Target, an Lrp/AsnC family transcriptional regulator from Weeksellaceae: MFVEIELDTDKIEFIDEIERTFSKVPQIQQCYYVTGEVDFVLVMVVNTMQEYELLTRQLFFSNTNIKRFKTFVNMHTVKNGLQIPIPGK

Starting binder, a nanobody: EVQLVESGGGLVQPGRSLTLSCAASGFTFEAILEGWYRQAPGKQRELVAAIGKVGTTYADSVKGRFTISRDNAKNSIYLQMNSLRPEDTALYYCARFDYNGTWLDRVWGQGTQVTVSS

Structure prediction before any mutation:
Amino acid sequence: MFVEIELDTDKIEFIDEIERTFSKVPQIQQCYYVTGEVDFVLVMVVNTMQEYELLTRQLFFSNTNIKRFKTFVNMHTVKNGLQIPIPGK
Amino acid sequence: EVQLVESGGGLVQPGRSLTLSCAASGFTFEAILEGWYRQAPGKQRELVAAIGKVGTTYADSVKGRFTISRDNAKNSIYLQMNSLRPEDTALYYCARFDYNGTWLDRVWGQGTQVTVSS
């Protein structure tokens, strides 16, 4: 499952707090601070939608700096890799 | 636009009870997550209670004393506050994540003051 998150602040101390919180959550397997229209993109793995709802209460609703979020359910994986290509070799 | 209006705040003695209400007005879709926050003077806002489709979440400081409930027919949520203590003194806000067809958007109320003092 992929989650896009928009904050209502760009202050570094709040961004740092969110990064610390999300990095401790086992169900958040990837967390990216990105450029563009949203601030964070998450890859989450959950066993049930009930588990997902609990996490949205604990992580997203509880944090007042989160303006909005959007969830994408992964239908199937086409490709998965995070290797950085070695330039010029 | 959805507007959230809190009511039920006031001055009460320690050990007493209050019920807060939050009514949604204007156009709304389905509220996915709803709840109450509070902010005491000089402190950060904190989640007090949240209600979703399948469950509730409470702050540790209020478990067993506060109960969140929802009446979908009235587009309202409530916070029953029992055994009030001076440290519960705060401005109480309701909030919700409202589904707009793509995003879950946070919407805030204006707040209602609760003061617990002898």

The site on the target combined a helical face carrying E53, R57, F60 and F61, a loop containing N63, T64 and I66, and a strand running from K67 to K70. The binder's CDR1 and CDR2 lay against the helical face, framework residues covered target F61 through T64, and CDR3 reached across to the strand. Both chains are numbered sequentially, without an antibody scheme. All structures and binding effects described here were computed, not measured. Each variant was built on, and compared with, the best design so far, called the template.

Following T102→D, the complex showed improved predicted binding. In CDR3, the threonine had only grazed target K70, whereas the aspartate rested against it. A negative charge beside lysine plausibly helped, although no salt bridge appeared. Binder V54 lost a backbone hydrogen bond to target E53, but the variant became the template.

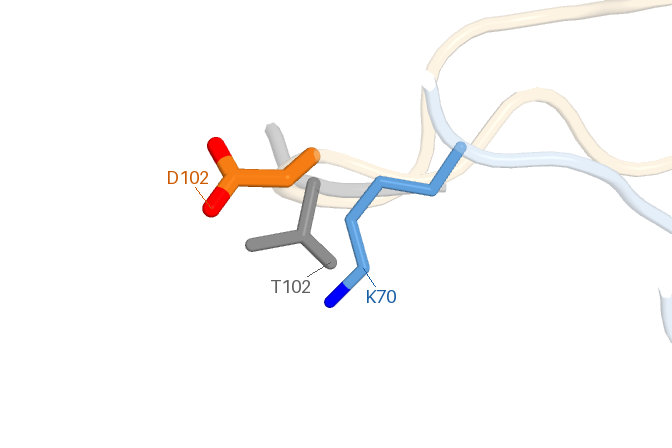
T102→D beside target K70, with the old side chain in gray, the new one in orange and the target in blue. Here and below, any dashes link polar atoms that lie close in one sampled model; the text follows the consensus of the predictions, so the two can differ.

T57→G + D105→E rendered the binder more potent in predicted binding. Glycine in CDR2 gave up a hydrogen bond to target R57, as did nearby binder G55, while binder V54 gained contact with target L54. In CDR3, the longer glutamate kept the aspartate's salt bridge to target R68. The contacts did not clearly explain the gain, and both swaps were carried forward together.

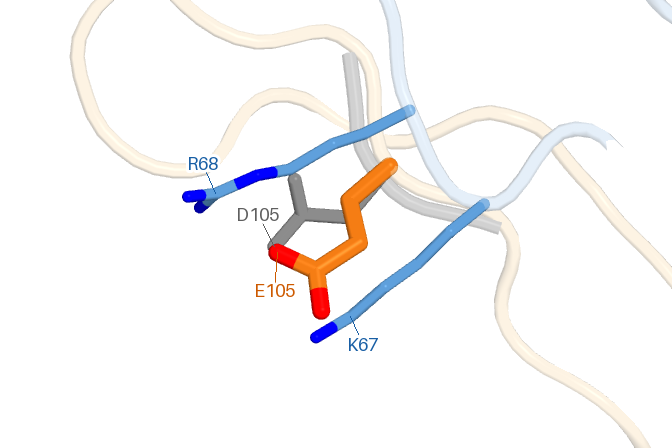
D105→E with target K67 and R68.

In the F97→L variant, the modelled interaction with the target was roughly preserved. This CDR3 phenylalanine had touched target F60, F61 and F69. Leucine lost F60 but kept the others, suggesting that a sizeable aliphatic side chain could also serve this aromatic patch. The template retained F97.

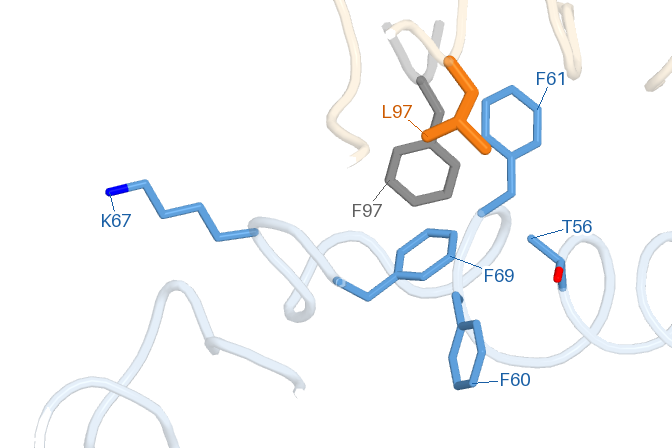
F97→L among target T56, F60, F61, K67 and F69.

The K53→H + R106→T mutant had greatly diminished predicted binding. Histidine in CDR2 gained a backbone hydrogen bond to target E53. In CDR3, arginine had hydrogen-bonded to the backbone of target F60, F61, N63 and I66, and the short threonine lost that network, along with the main-chain pairing to target K67. This was the likelier cause, though the pair did not isolate it.

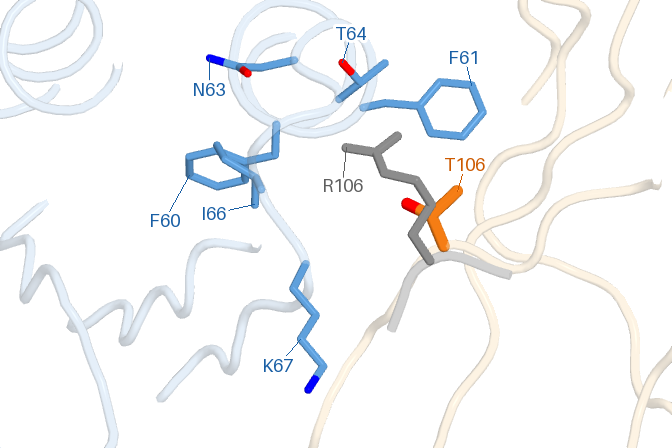
R106→T near target F60, F61, N63, I66 and K67.

With R106→Y alone, the template was predicted to remain by far the better binder. The tyrosine could not be placed reliably, so its contacts were uncertain. Arginine's guanidinium group can donate hydrogen bonds to several backbone carbonyls at once, which a phenol probably could not reproduce.

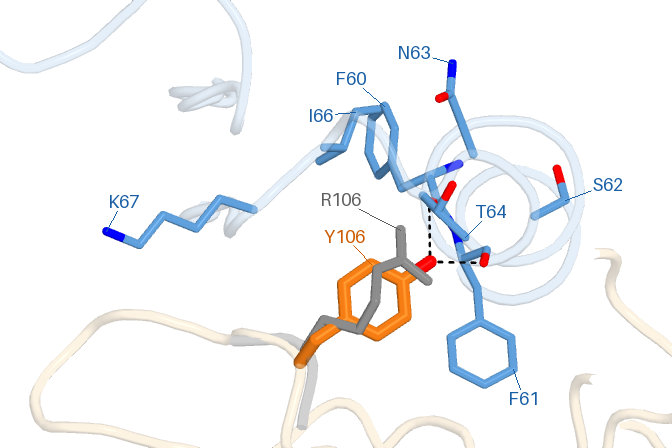
R106→Y beside the target segment from F60 to K67.

Computed binding strength for G35→M + E105→D was far lower than for the template. Methionine in CDR1 pressed against target F61, while binder A50 lost contact with that ring, perhaps through crowding. The shorter aspartate still touched target R68 but no longer formed the salt bridge. Either swap could have been responsible.

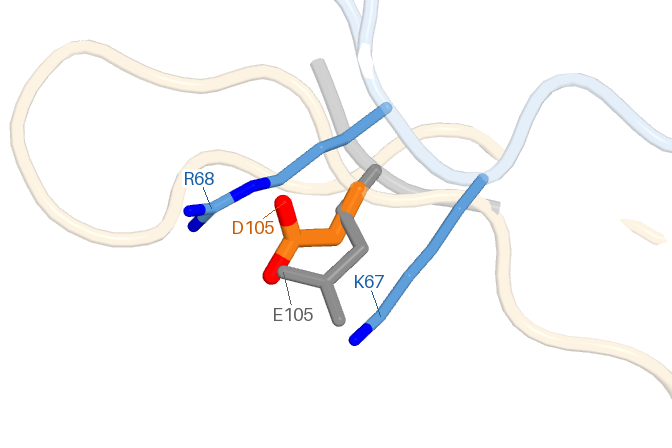
E105→D with target K67 and R68.

Following F97→T, the complex showed severely impaired predicted binding. No dependable placement emerged for threonine. Since leucine had been tolerated here, a small, partly polar side chain was probably inadequate to cover the hydrophobic patch around target F61 and F69.

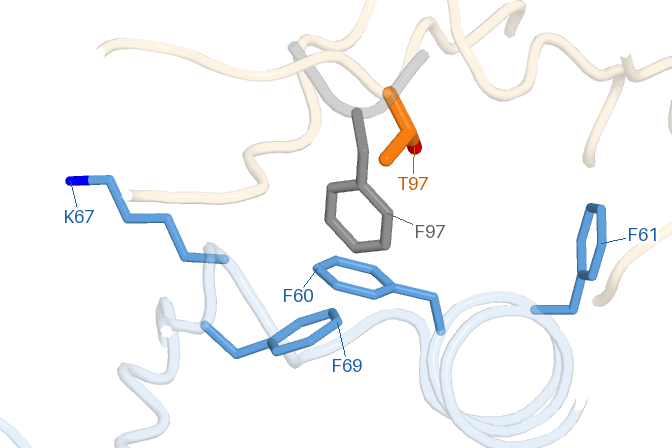
F97→T among target F60, F61, K67 and F69.

L104→D + R106→L rendered the binder far less potent in the predictions. Aspartate kept the CDR3 backbone pairing with target F69 and added a salt bridge to target R57. Leucine at 106 retained contact with target F61 and the main-chain bond to K67, but its side chain could not replace the arginine's hydrogen bonds. The new salt bridge apparently fell well short of compensating.

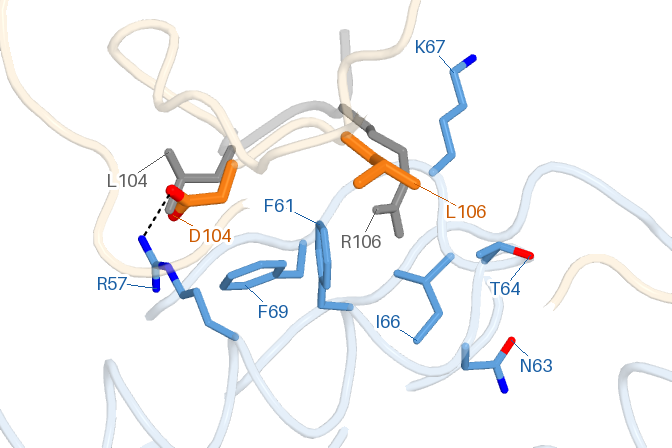
L104→D + R106→L with target residues including R57, F61, K67 and F69.

In the W103→S variant, the predicted interaction was weakened. The CDR3 tryptophan had spread over target E4, V38, R68, F69 and K70, whereas serine only skimmed R68 through K70. Binder D102 gained a salt bridge to target K70, but this seemingly did not make up for the broad surface of the indole ring.

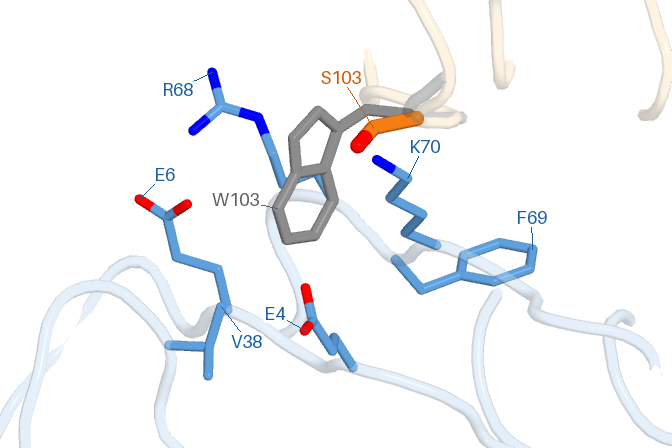
W103→S against target E4, E6, V38, R68, F69 and K70.

For the G35→Y + R106→Y mutant, computed binding was sharply diminished. Neither tyrosine had a trustworthy position. Because the swap at 106 had already been very costly alone, this variant said little about whether position 35 had room for a ring beside target F61.

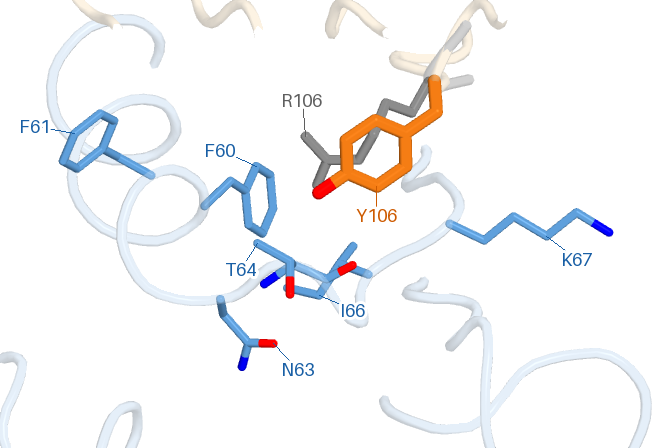
R106→Y near target F60, F61, N63, T64, I66 and K67.

With I32→F + D102→P, the template was outperformed in predicted binding. The CDR1 isoleucine had made no consistent contact, but phenylalanine reached target E53 and F69, spanning helix and strand. Proline kept the contact with target K70 and may have stiffened CDR3. The backbones of binder K53 and V54 also regained hydrogen bonds to target E53. Neither swap could be credited separately, and both entered the template.

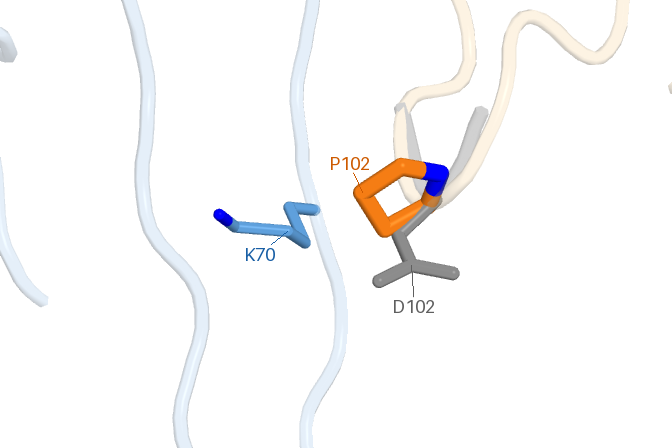
D102→P beside target K70.

Modelled binding strength for L104→N + R106→Y was much lower than for the new template. Asparagine preserved the leucine's contacts with target F69. Tyrosine hydrogen-bonded to the backbone of target F60, F61 and N63, but only leaned against I66. With so much retained, the contacts hardly explained the size of the drop; arginine's charge or bonding geometry may have mattered.

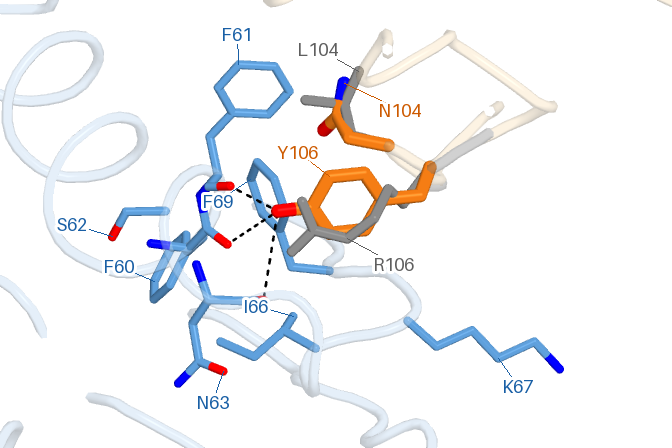
L104→N + R106→Y with target residues including F60, F61, N63, I66 and F69.

Following P102→W + R106→Y, the complex showed heavily impaired predicted binding. Neither new side chain could be located with confidence. Removing the arginine could have accounted for the result, leaving the effect of tryptophan near target K70 unresolved.

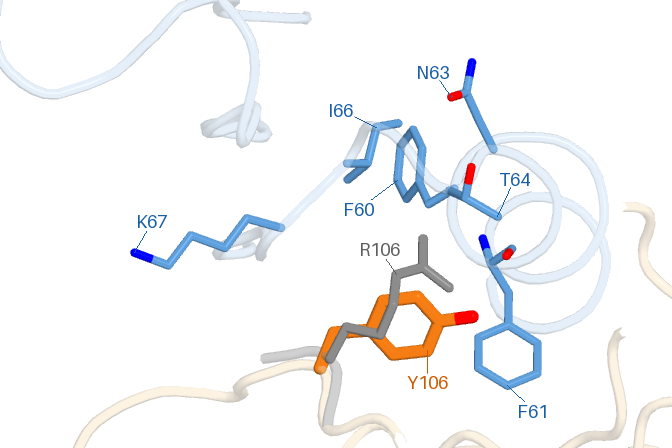
R106→Y, laid onto the template's pose, beside the target segment from F60 to K67.

F97→H + E105→D rendered the binder much less potent in computed binding. Histidine still touched target F60, F61 and F69, but set a polar ring among hydrophobic ones. Aspartate again lost the salt bridge to target R68. Either change, or both, may have imposed the penalty, since touching the same neighbours does not guarantee a chemical match.

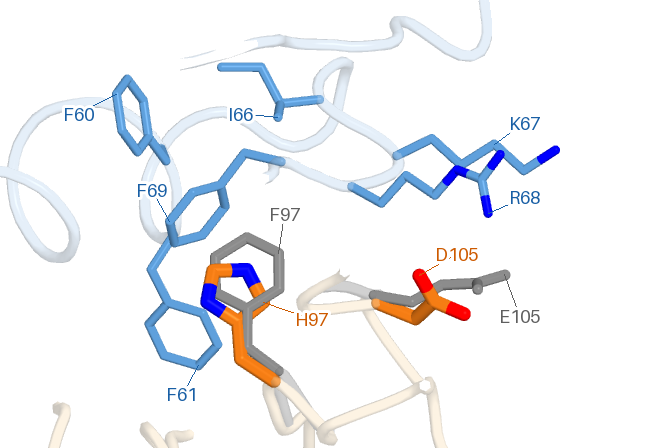
F97→H + E105→D with target F60, F61, I66, K67, R68 and F69.

In the G55→V + R106→Y variant, the modelled interaction was greatly weakened. The CDR2 glycine had lain just within reach of target R57, and the positions of both replacements were uncertain. Any effect of valine was obscured by the already costly tyrosine.

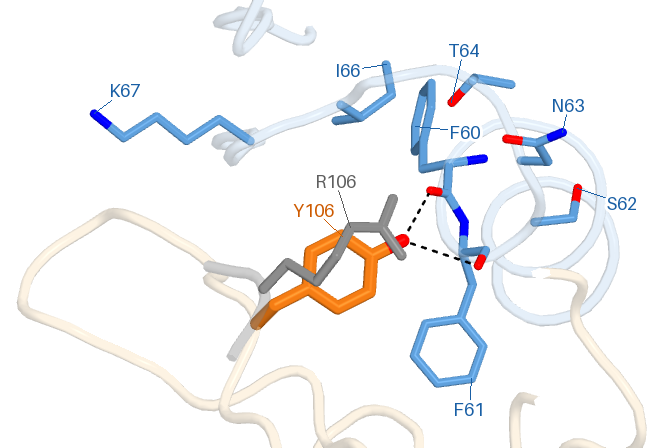
R106→Y with target residues including F60, F61, S62, N63 and I66.

The G57→Y + R106→L mutant had strongly diminished predicted binding. Tyrosine lay against target R57, which glycine had scarcely reached. Leucine once more kept the main-chain bond to target K67 while forfeiting the arginine's side-chain hydrogen bonds, a loss that the added CDR2 contact apparently could not offset.

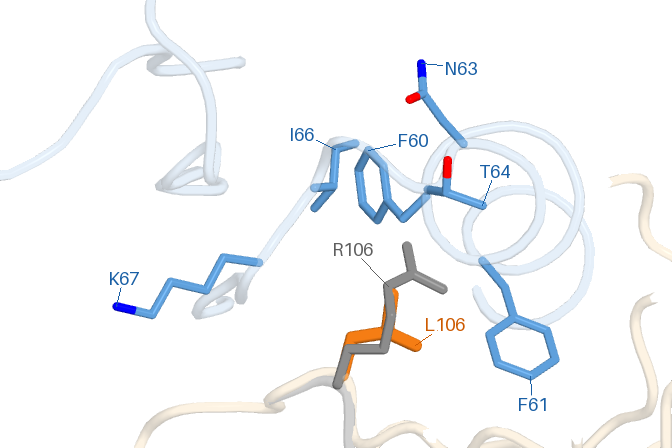
R106→L near target F60, F61, N63, T64, I66 and K67.

With G55→R + R106→F, the template was expected to stay much the better binder. Neither residue settled into a reliable position. Phenylalanine's ring cannot donate the hydrogen bonds that arginine had, and a positive charge near target R57 might have been repelled, but both explanations rested on chemistry alone.

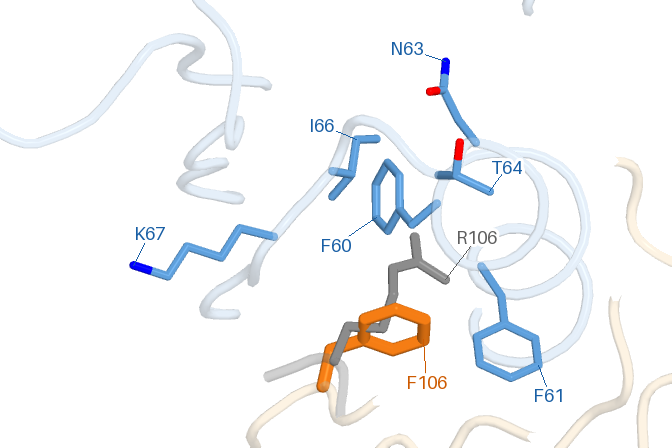
R106→F, laid onto the template's pose, beside the target segment from F60 to K67.

Predicted binding strength for V54→Y seemed level with the template. Tyrosine in CDR2 kept the contacts with target Q50 and E53 and exchanged target L54 for M49. Binder F32 gained contact with target Y52, while binder W103 lost target E4. The helical face appeared to accommodate the larger residue without rewarding it, and valine stayed.

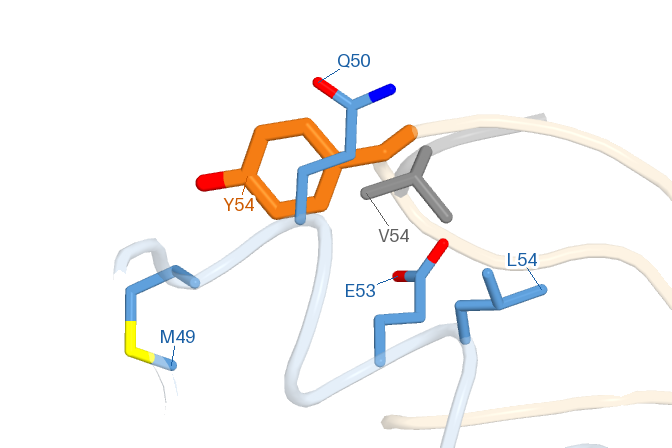
V54→Y among target M49, Q50, E53 and L54.

Following R96→K + W103→L, the complex showed greatly impaired predicted binding. The model left both new CDR3 side chains poorly defined. Binder R96 had made only marginal contact with target F61, so losing the broad tryptophan surface was the more obvious suspect, though R96 might also have supported the loop's shape.

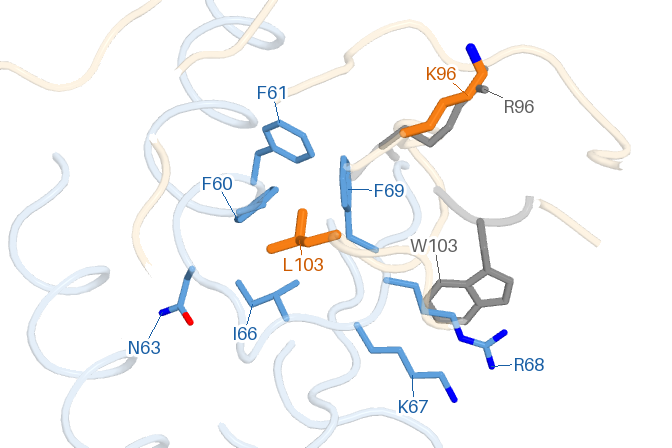
R96→K + W103→L, laid onto the template's pose, with target residues including F61, R68 and F69.

The best design carried I32→F + T57→G + T102→P + D105→E, with position 102 having passed through aspartate. It had a confidently modelled interface and was predicted to bind far better than the start.

Final binder: EVQLVESGGGLVQPGRSLTLSCAASGFTFEAFLEGWYRQAPGKQRELVAAIGKVGTGYADSVKGRFTISRDNAKNSIYLQMNSLRPEDTALYYCARFDYNGPWLERVWGQGTQVTVSS

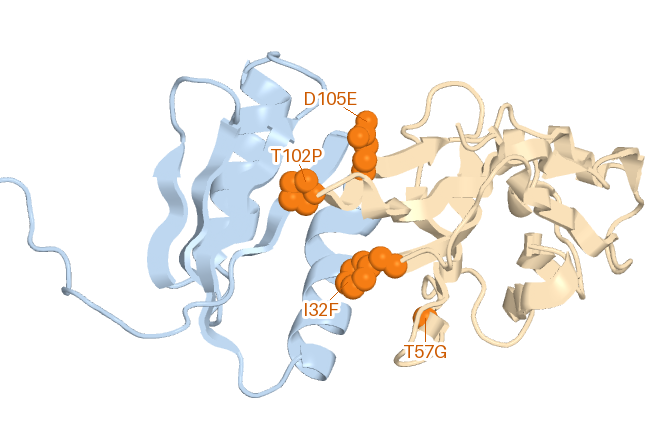
The whole final complex, with the target in pale blue, the binder in pale orange and side chains that differ from the start as orange spheres.

Against this target, the predictions favored a binder anchored through CDR3. They called for arginine at 106 to hydrogen-bond with the target backbone where helix turned into loop, a substantial hydrophobe at 97, phenylalanine or leucine, against target F61 and F69, and a broad tryptophan at 103 over the strand. Binder L104 paired with the backbone of target F69, while binder L33, Y37, L47 and A50 surrounded target F61.

Around that core, the predictions favored phenylalanine at 32, glycine at 57, proline at 102 and glutamate at 105 facing target R68, although each arrived with a partner swap. Position 54 accepted valine or tyrosine. Bulk at 35 and a return to aspartate at 105 deserved caution, but were tested only in pairs. The clearest things to avoid were small polar residues at 97 or 103 and replacement of R106, which no accompanying swap rescued.